# Side-chain changes in a minibinder against a Streptomyces transcriptional regulator

The target was a transcriptional regulator from Streptomyces, or possibly one domain of it.

Target sequence: MTEHQAVLVEAFLQPTRLKIVALLSGCASAQFRSVRDRLELSDSLLSKHVAGLRKEGLVAVHKSFVGGLPHTWLSLTCTGRTAFAGHVAALQKMAADVVWPEDKPATDSAP

Starting minibinder sequence: DSEYEYYPVMVFKEEDLYIVLMGYLDEDGNLLYNVAFFDEESYESGNLDDFIYKTEPPFKSFEEAKEWILKNFAEDGFKIELVEEVN

Folding the sequences together gives this model.
Amino acid sequence: MTEHQAVLVEAFLQPTRLKIVALLSGCASAQFRSVRDRLELSDSLLSKHVAGLRKEGLVAVHKSFVGGLPHTWLSLTCTGRTAFAGHVAALQKMAADVVWPEDKPATDSAP
Amino acid sequence: DSEYEYYPVMVFKEEDLYIVLMGYLDEDGNLLYNVAFFDEESYESGNLDDFIYKTEPPFKSFEEAKEWILKNFAEDGFKIELVEEVN
């Protein structure tokens, strides 16, 4: 298992985009309409987020033809998969590294 | 890869998303319309087959397609602006 750089990815701070990439991380590719229906998004809203993720090189769009009709497929790029793994690792590290120091209030700690 | 030749009729933009109302003639000569979505790079390519997604089934009239765009974007709270209208 290659260790990914634990770095938050700004694109994934948008909740809908995070949901999209999380869904795509579990498969090689998914149909646009399947992602749309699973996440209860409109065509326009999913298209907007896909456009943004594609601009960042994180998601790829591929078409296939069945019976002469185009089907749009979405997938994470190699960069997108690495970025998502790193984002998740960063969140896990933040949560695991939290240790609250034991502070005494200045003058109030006299037992 | 398209079976038909699309032509743009109206183009709207919201941030990096281009929304193109496209027209075409089917094999029977009926004028039909789709709404297709592009990112900046695919829109600037000029190839209308490079859409991210295209509505199905096609709309039977320009007004029906235009109303669909306005309704869906209003419901999602987008700020779209008309950037091109082809006569």
């Amino acid at each position: 298992m290659t260790e990914h750089q634990a770095v938050l990815v700004e694109a994934f701070l948008q909740p809908t985009r995070l949901k999209i990439v999380a869904l795509l991380s579990g498969c090689a590719s998914a149909q646009f309409r399947s992602v749309r229906d699973r996440l209860e998004l409109s065509d326009s809203l999913l298209s907007k987020h896909v456009a943004g993720l594609r601009k960042e090189g994180l998601v790829a769009v591929h078409k296939s033809f069945v019976g002469g009709l185009p089907h749009t497929w979405l997938s994470l790029t190699c960069t997108g998969r690495t970025a998502f793994a790193g984002h998740v690792a960063a969140l896990q590290k933040m949560a695991a590294d939290v240790v609250w120091p034991e502070d005494k209030p200045a003058t109030d700690s006299a037992p | 890869d398209s079976e038909y030749e699309y032509y743009p009729v109206m183009v709207f933009k919201e941030e990096d998303l281009y929304i193109v109302l496209m027209g075409y003639l089917d094999e029977d000569g009926n004028l039909l319309y789709n709404v297709a979505f592009f990112d900046e790079e695919s829109y600037e390519s000029g190839n209308l087959d490079d859409f991210i997604y295209k509505t199905e089934p096609p709309f039977k009239s320009f007004e029906e397609a235009k109303e669909w765009i306005l309704k869906n974007f209003a419901e999602d709270g987008f700020k779209i602006e008309l950037v091109e209208e082809v006569n």

All structures and shifts in binding described here were predicted by a computational model, and none was measured.

## The N-terminal region and strand 4

The D1Y/D16E/L17W mutant was a far poorer predicted binder than the starting design, which served as the reference. Binder Asp1 had rested against target Phe65, whereas Tyr1 found no lasting partner. The salt bridge from binder position 16 moved from target Lys55 to Arg54, and Trp17 lay against target His62 and Lys63 instead of Ser47 and Lys48, where the leucine had sat. The binder had adopted a different pose, and no single change could be blamed.

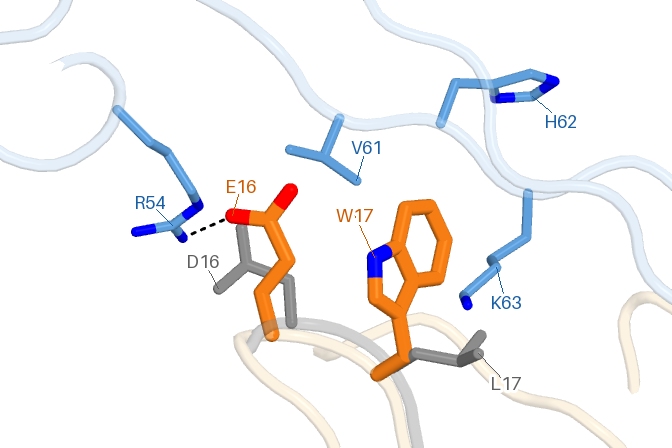
L17W and D16E near target Arg54, His62 and Lys63, with the old binder laid onto the new pose and old side chains in gray, new ones in orange and target residues in blue. These views use one predicted model apiece and draw its polar contacts as dashes; the text counts only contacts that most of the models share.

Y53F, in strand 4, left predicted binding about the same and was not retained. Binder Tyr53 had packed against target Phe32 and Asp43 and hydrogen-bonded to Arg36. Phenylalanine kept the packing without that bond, suggesting that the ring mattered more than the hydroxyl. Elsewhere, binder Asp50 gained a salt bridge to target Arg54 and binder Ile52 reached target Ser47, while binder Asp1 left target Phe65.

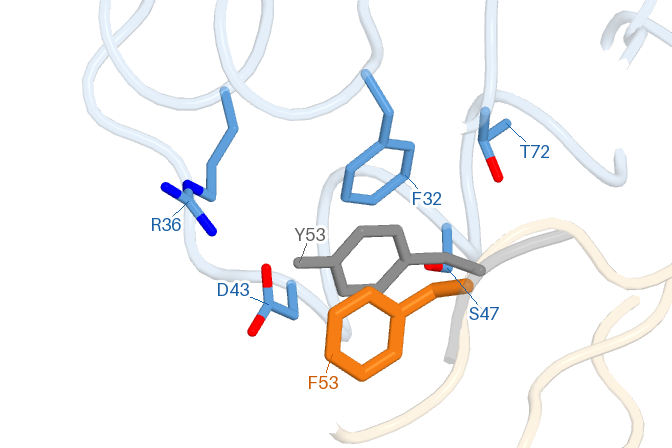
Y53F beside target Phe32, Arg36 and Asp43.

## Helix 2 and the adjoining loop

N72A was predicted to diminish binding sharply. Binder Asn72, in helix 2, had only grazed target Ser42 and Ser44, yet the alanine mutant could not be placed reliably on the target. Such marginal contacts did not explain the size of the loss.

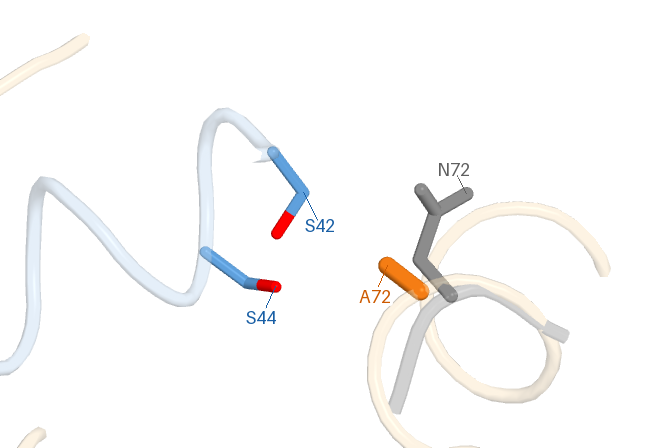
N72A near target Ser42 and Ser44, with the mutant laid onto the reference pose.

With E14D/D76R/F78Y, predicted affinity decreased steeply. In the reference, binder Glu14 formed a salt bridge with target Lys48, binder Asp76 hydrogen-bonded to target Ser42 and Ser44, and binder Phe78 lay across target Ser44, Leu45 and Lys48. The mutant had no well-defined binding mode. A shorter acid may have reached the lysine less easily, and the larger arginine or more polar ring may have fitted badly, but these effects were not separated.

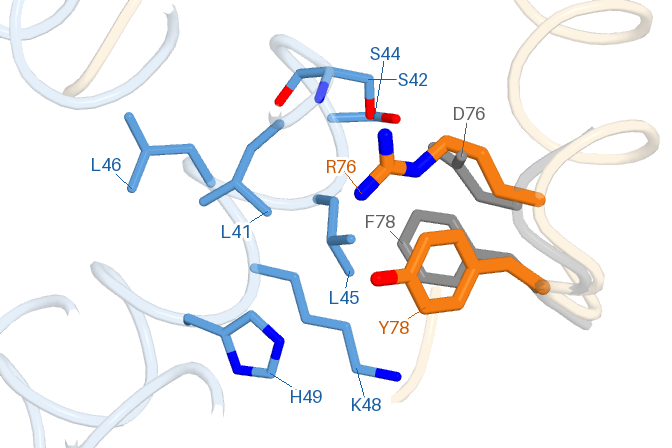
D76R and F78Y overlaid on the reference pose, near target Ser42, Ser44, Leu45 and Lys48.

## The strands and their surroundings

M10E, in strand 1, greatly reduced predicted binding. Binder Met10 had no persistent contact with the target, so no lost interaction accounted for the result or for the mutant's uncertain placement.

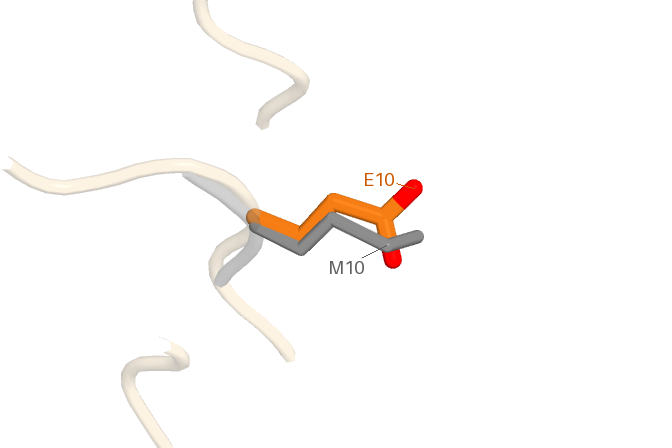
M10E overlaid on the reference pose, with no target residue close enough to be drawn.

After the K54G change in strand 4, predicted binding was essentially unchanged, and the starting design remained the reference. Binder Lys54 had just brushed target Pro70, and glycine made no stable contact. The contact between binder Asp1 and target Phe65 also disappeared, so both interactions appeared dispensable.

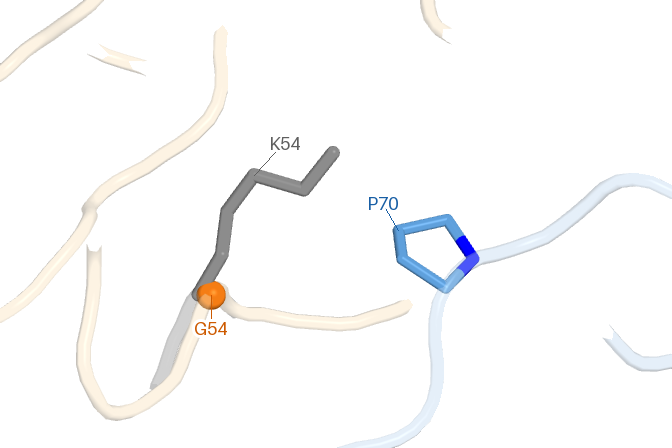
K54G next to target Pro70.

The F37L/Y53F/N72A mutant was a better predicted binder and became the reference. In strand 3, binder Phe37 had covered target Asp43, Ser44 and Ser47, whereas the smaller Leu37 touched only Ser47. Binder Phe53 again stayed against target Phe32 and Asp43 without the bond to Arg36, and binder Ala72 made a backbone hydrogen bond to target Ser44. Binder Ile52 picked up target Ser47, and binder Asp1 lost target Phe65.

Alone, Y53F had been neutral and N72A strongly unfavorable, so the effect of a change seemed to depend on its company. A smaller side chain at binder position 37 may have let helix 2 settle against target Ser44. F37L was not examined alone, however, and the gain could be assigned only to the combination.

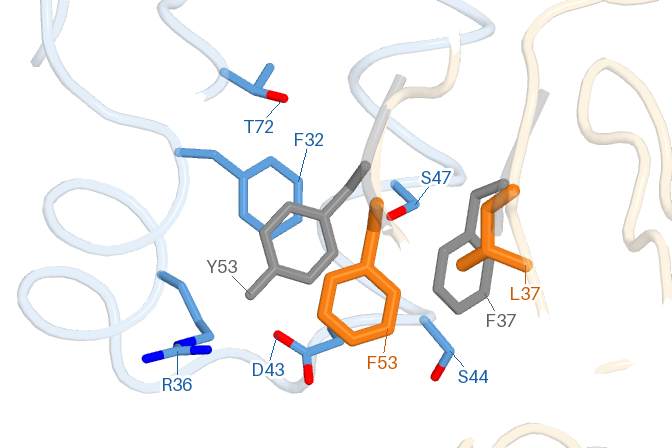
Y53F and F37L among target Phe32, Arg36, Asp43, Ser44 and Ser47.

## The surface around target Lys48 and Ala51

E14D/D16Q/L17W made a much poorer predicted binder than the new reference. Binder Glu14 and Asp16 had formed salt bridges with target Lys48 and Lys55, respectively, and the aspartate also lay against target Ala51 and Gly52. Binder Leu17 had rested on target Ser47 and Lys48. No dependable pose emerged for the mutant. Shortening one acid and neutralizing the other plausibly weakened the pairing with the lysines, and tryptophan may have been too bulky for the leucine's place.

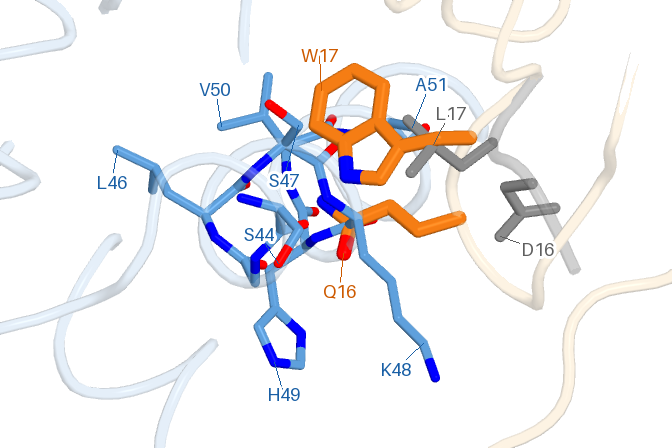
D16Q and L17W overlaid on the reference pose, along target residues Ser44 to Ala51.

Predicted affinity decreased markedly with E14K/D16Y/L17I. The changes put a positive charge where binder Glu14 had paired with target Lys48, removed the acid facing target Lys55, and substituted a β-branched side chain for the leucine on target Ser47 and Lys48. Charge repulsion was a reasonable explanation, although the modelled pose was too uncertain to confirm it and the other changes could have contributed.

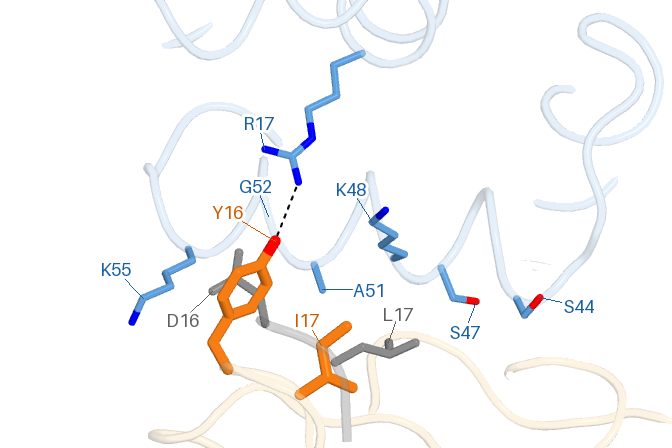
D16Y and L17I near target Ser47, Lys48, Ala51 and Lys55.

I52Y, in strand 4, was predicted to diminish binding severely. Binder Ile52 had fitted against target Phe32, Ser47, Val50 and Ala51. Tyrosine preserved the backbone hydrogen bond to target Thr72 and most of that packing, but lost Phe32 and extended toward target Arg54 and Val61. This largely nonpolar patch appeared to suit a compact aliphatic side chain better than a long aromatic one with a polar tip, and reaching new residues did not compensate.

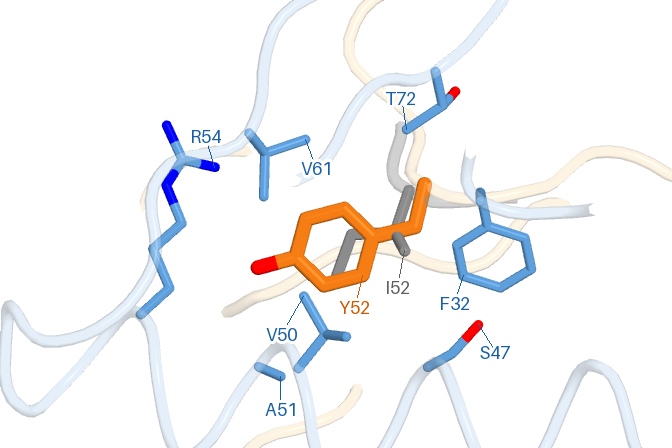
I52Y among target Phe32, Val50, Ala51, Arg54 and Val61.

## The binder helices at the edge of the interface

A74S, in helix 2, was predicted to boost binding and was carried forward, giving a reference with F37L/Y53F/N72A/A74S. Neither alanine nor serine at binder position 74 engaged the target consistently, so the contacts did not explain the gain. An indirect effect was conceivable, since the neighboring binder residues Ala72 and Phe73 both met target Ser44.

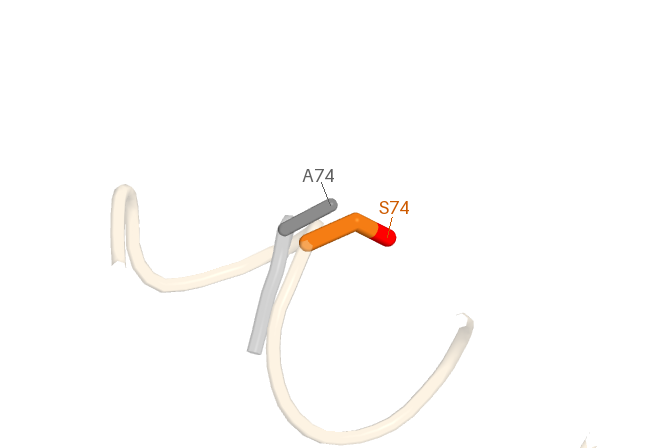
A74S, with no target residue near enough to be shown.

M10E/S45E/E75K left predicted binding roughly unchanged and was not kept. These binder positions, in strand 1, helix 1 and helix 2, had no sustained target contacts before or after. M10E had been very costly alone in the starting design, so its effect evidently depended on the rest of the sequence. Either the accompanying changes or those already in the reference might have made it tolerable.

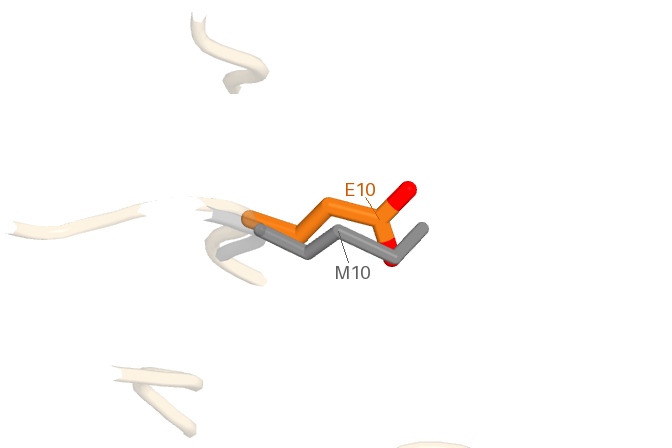
M10E, with no target residue within drawing range.

With I69L, in helix 2, predicted affinity decreased. Neither side chain at binder position 69 held a contact with the target, leaving no direct explanation. The different branching of leucine might have altered how the helix packed within the binder.

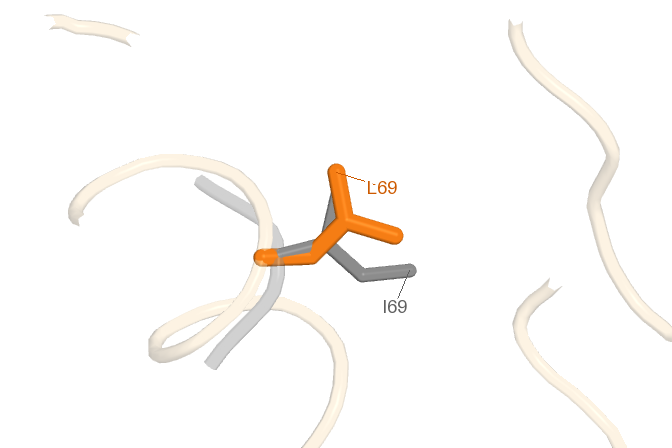
I69L, with no target residue close enough to appear.

S45E alone had no appreciable effect on predicted binding, and the reference kept its serine. Neither serine nor glutamate at this site in binder helix 1 interacted steadily with the target, consistent with a position where an added charge mattered little.

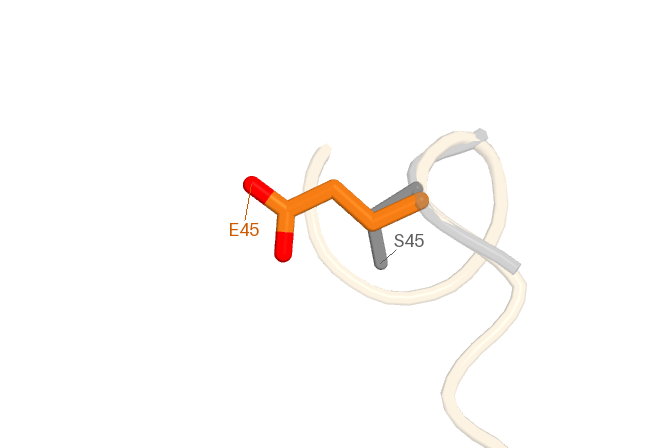
S45E, with no target residue near enough to be drawn.

## The loops facing target Ser44 to Lys55

The F78K mutant was a poorer predicted binder. Binder Phe78, in the loop after helix 2, had packed against target Ser44, Leu45 and Lys48, and lysine maintained none of these contacts. Because the change was made alone, it supported a useful role for the phenyl ring. A flexible cation was probably a poor match for both the target's nonpolar Leu45 and its positively charged Lys48.

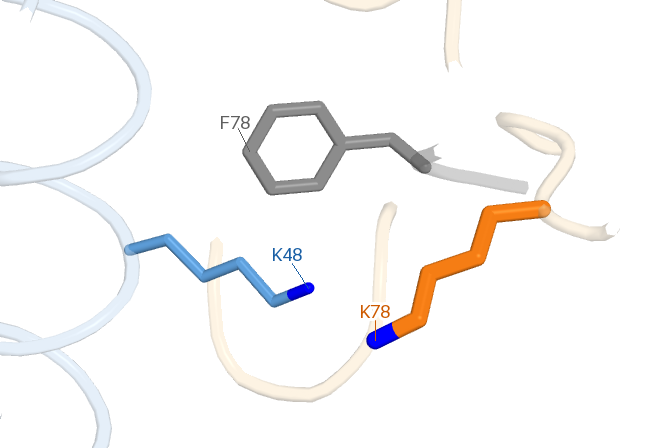
F78K near target Lys48, with the old binder laid onto the new pose.

Predicted binding was heavily reduced by D16P/F73I/D76S. Binder Asp16 had touched target Ala51 and paired with Lys55, and binder Phe73 had leaned on target Ser44, while binder Asp76 had no regular partner in this reference. The mutant's position on the target was unresolved. Proline removed the charge and would have constrained the loop, and isoleucine removed an aromatic surface, but the share of each change was unknown.

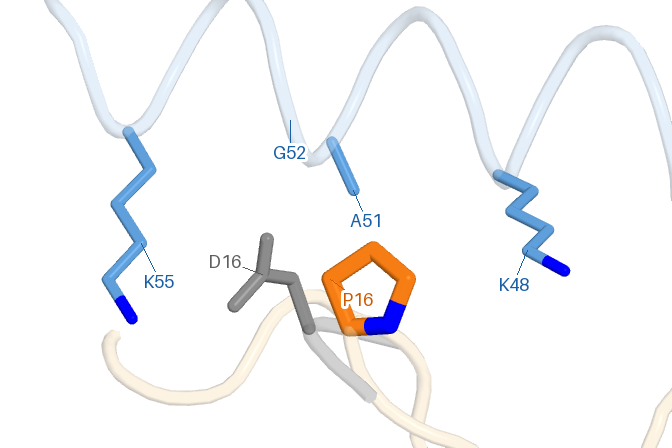
D16P beside target Lys48, Ala51, Gly52 and Lys55.

D16E/L17F/F53I brought a large decrease in predicted affinity. In the reference, binder Asp16 paired with target Lys55, binder Leu17 sat against target Ser47, Lys48 and Ala51, and binder Phe53 met target Phe32 and Asp43. No trustworthy complex was obtained for the mutant. Since charge was conserved, shape was the likelier cause, whether through the longer acid, the bulkier residue 17 or the missing ring at residue 53.

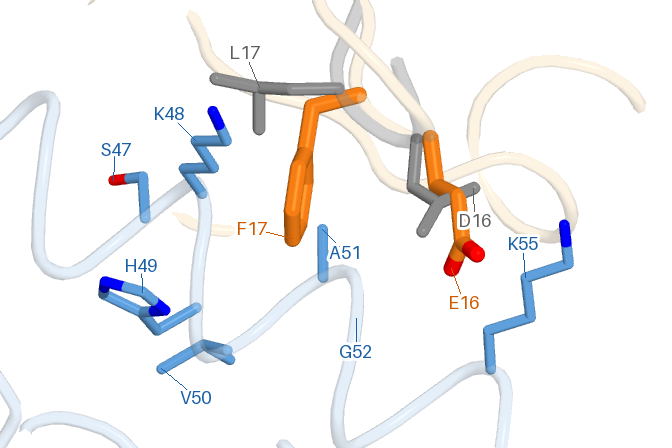
L17F and D16E overlaid on the reference pose, near target Ser47, Lys48, Ala51 and Lys55.

E40S/F53Y/D76Y was predicted to diminish binding greatly. Binder Glu40, in helix 1, had made only glancing contact with target Lys55, binder Phe53 had packed against target Phe32 and Asp43, and binder Asp76 had lacked a stable contact. The mutant could not be positioned with confidence. Tyrosine at binder position 53 had been comparable to phenylalanine in the starting design, which cast some suspicion on the other changes, though it could have behaved differently in this background.

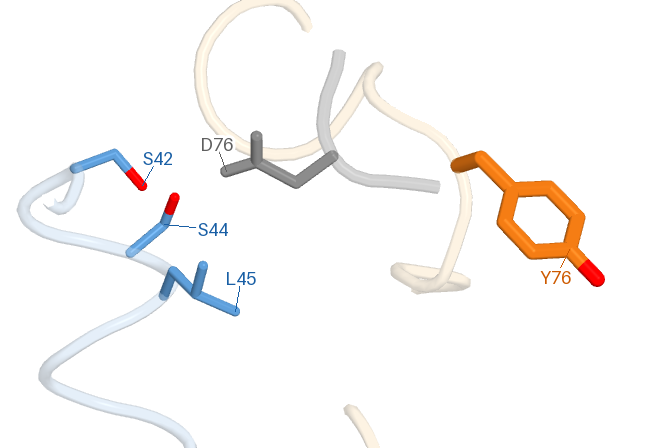
D76Y overlaid on the reference pose, near target Ser42, Ser44 and Leu45.

## The interface as a whole

The best design carried F37L/Y53F/N72A/A74S. It was a far better predicted binder than the starting design, and its interface was modelled with confidence.

Final minibinder sequence: DSEYEYYPVMVFKEEDLYIVLMGYLDEDGNLLYNVALFDEESYESGNLDDFIFKTEPPFKSFEEAKEWILKAFSEDGFKIELVEEVN

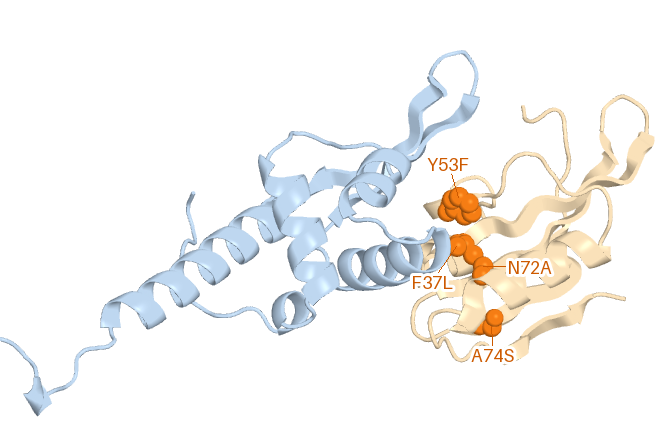
The whole final complex, with the target in pale blue, the binder in pale orange and the side chains that differ from the start as orange spheres.

The predictions favored closely fitted nonpolar side chains on the target's helical surface. Single changes gave the clearest support for a compact aliphatic residue at binder position 52, against target Phe32, Val50 and Ala51, and for phenylalanine at binder position 78, against target Leu45 and Lys48. The best design also kept aromatic rings at binder positions 53 and 73 and leucines at 17 and 37, although the evidence for these came mostly from combined changes. Backbone hydrogen bonds joined binder Phe51, Ile52 and Ala72 to target Lys63, Thr72 and Ser44, respectively.

Around this packing, the predictions favored acids opposite the target's basic residues: binder Glu14 with target Lys48, binder Asp16 with target Lys55, and binder Asp39 and Asp50 with target Arg54, which also hydrogen-bonded to binder Ser42. Those partners of Arg54 were never varied. Every mutant that altered binder position 14 or 16 was a much poorer predicted binder, though each carried other changes too.

The predictions argued against tyrosine at binder position 52, lysine at 78, leucine at 69 and, less directly, large aromatic residues at 17. They favored Ala72 together with Leu37 and Phe53 but not alone, and Ser74 in that background despite its lack of a steady contact with the target.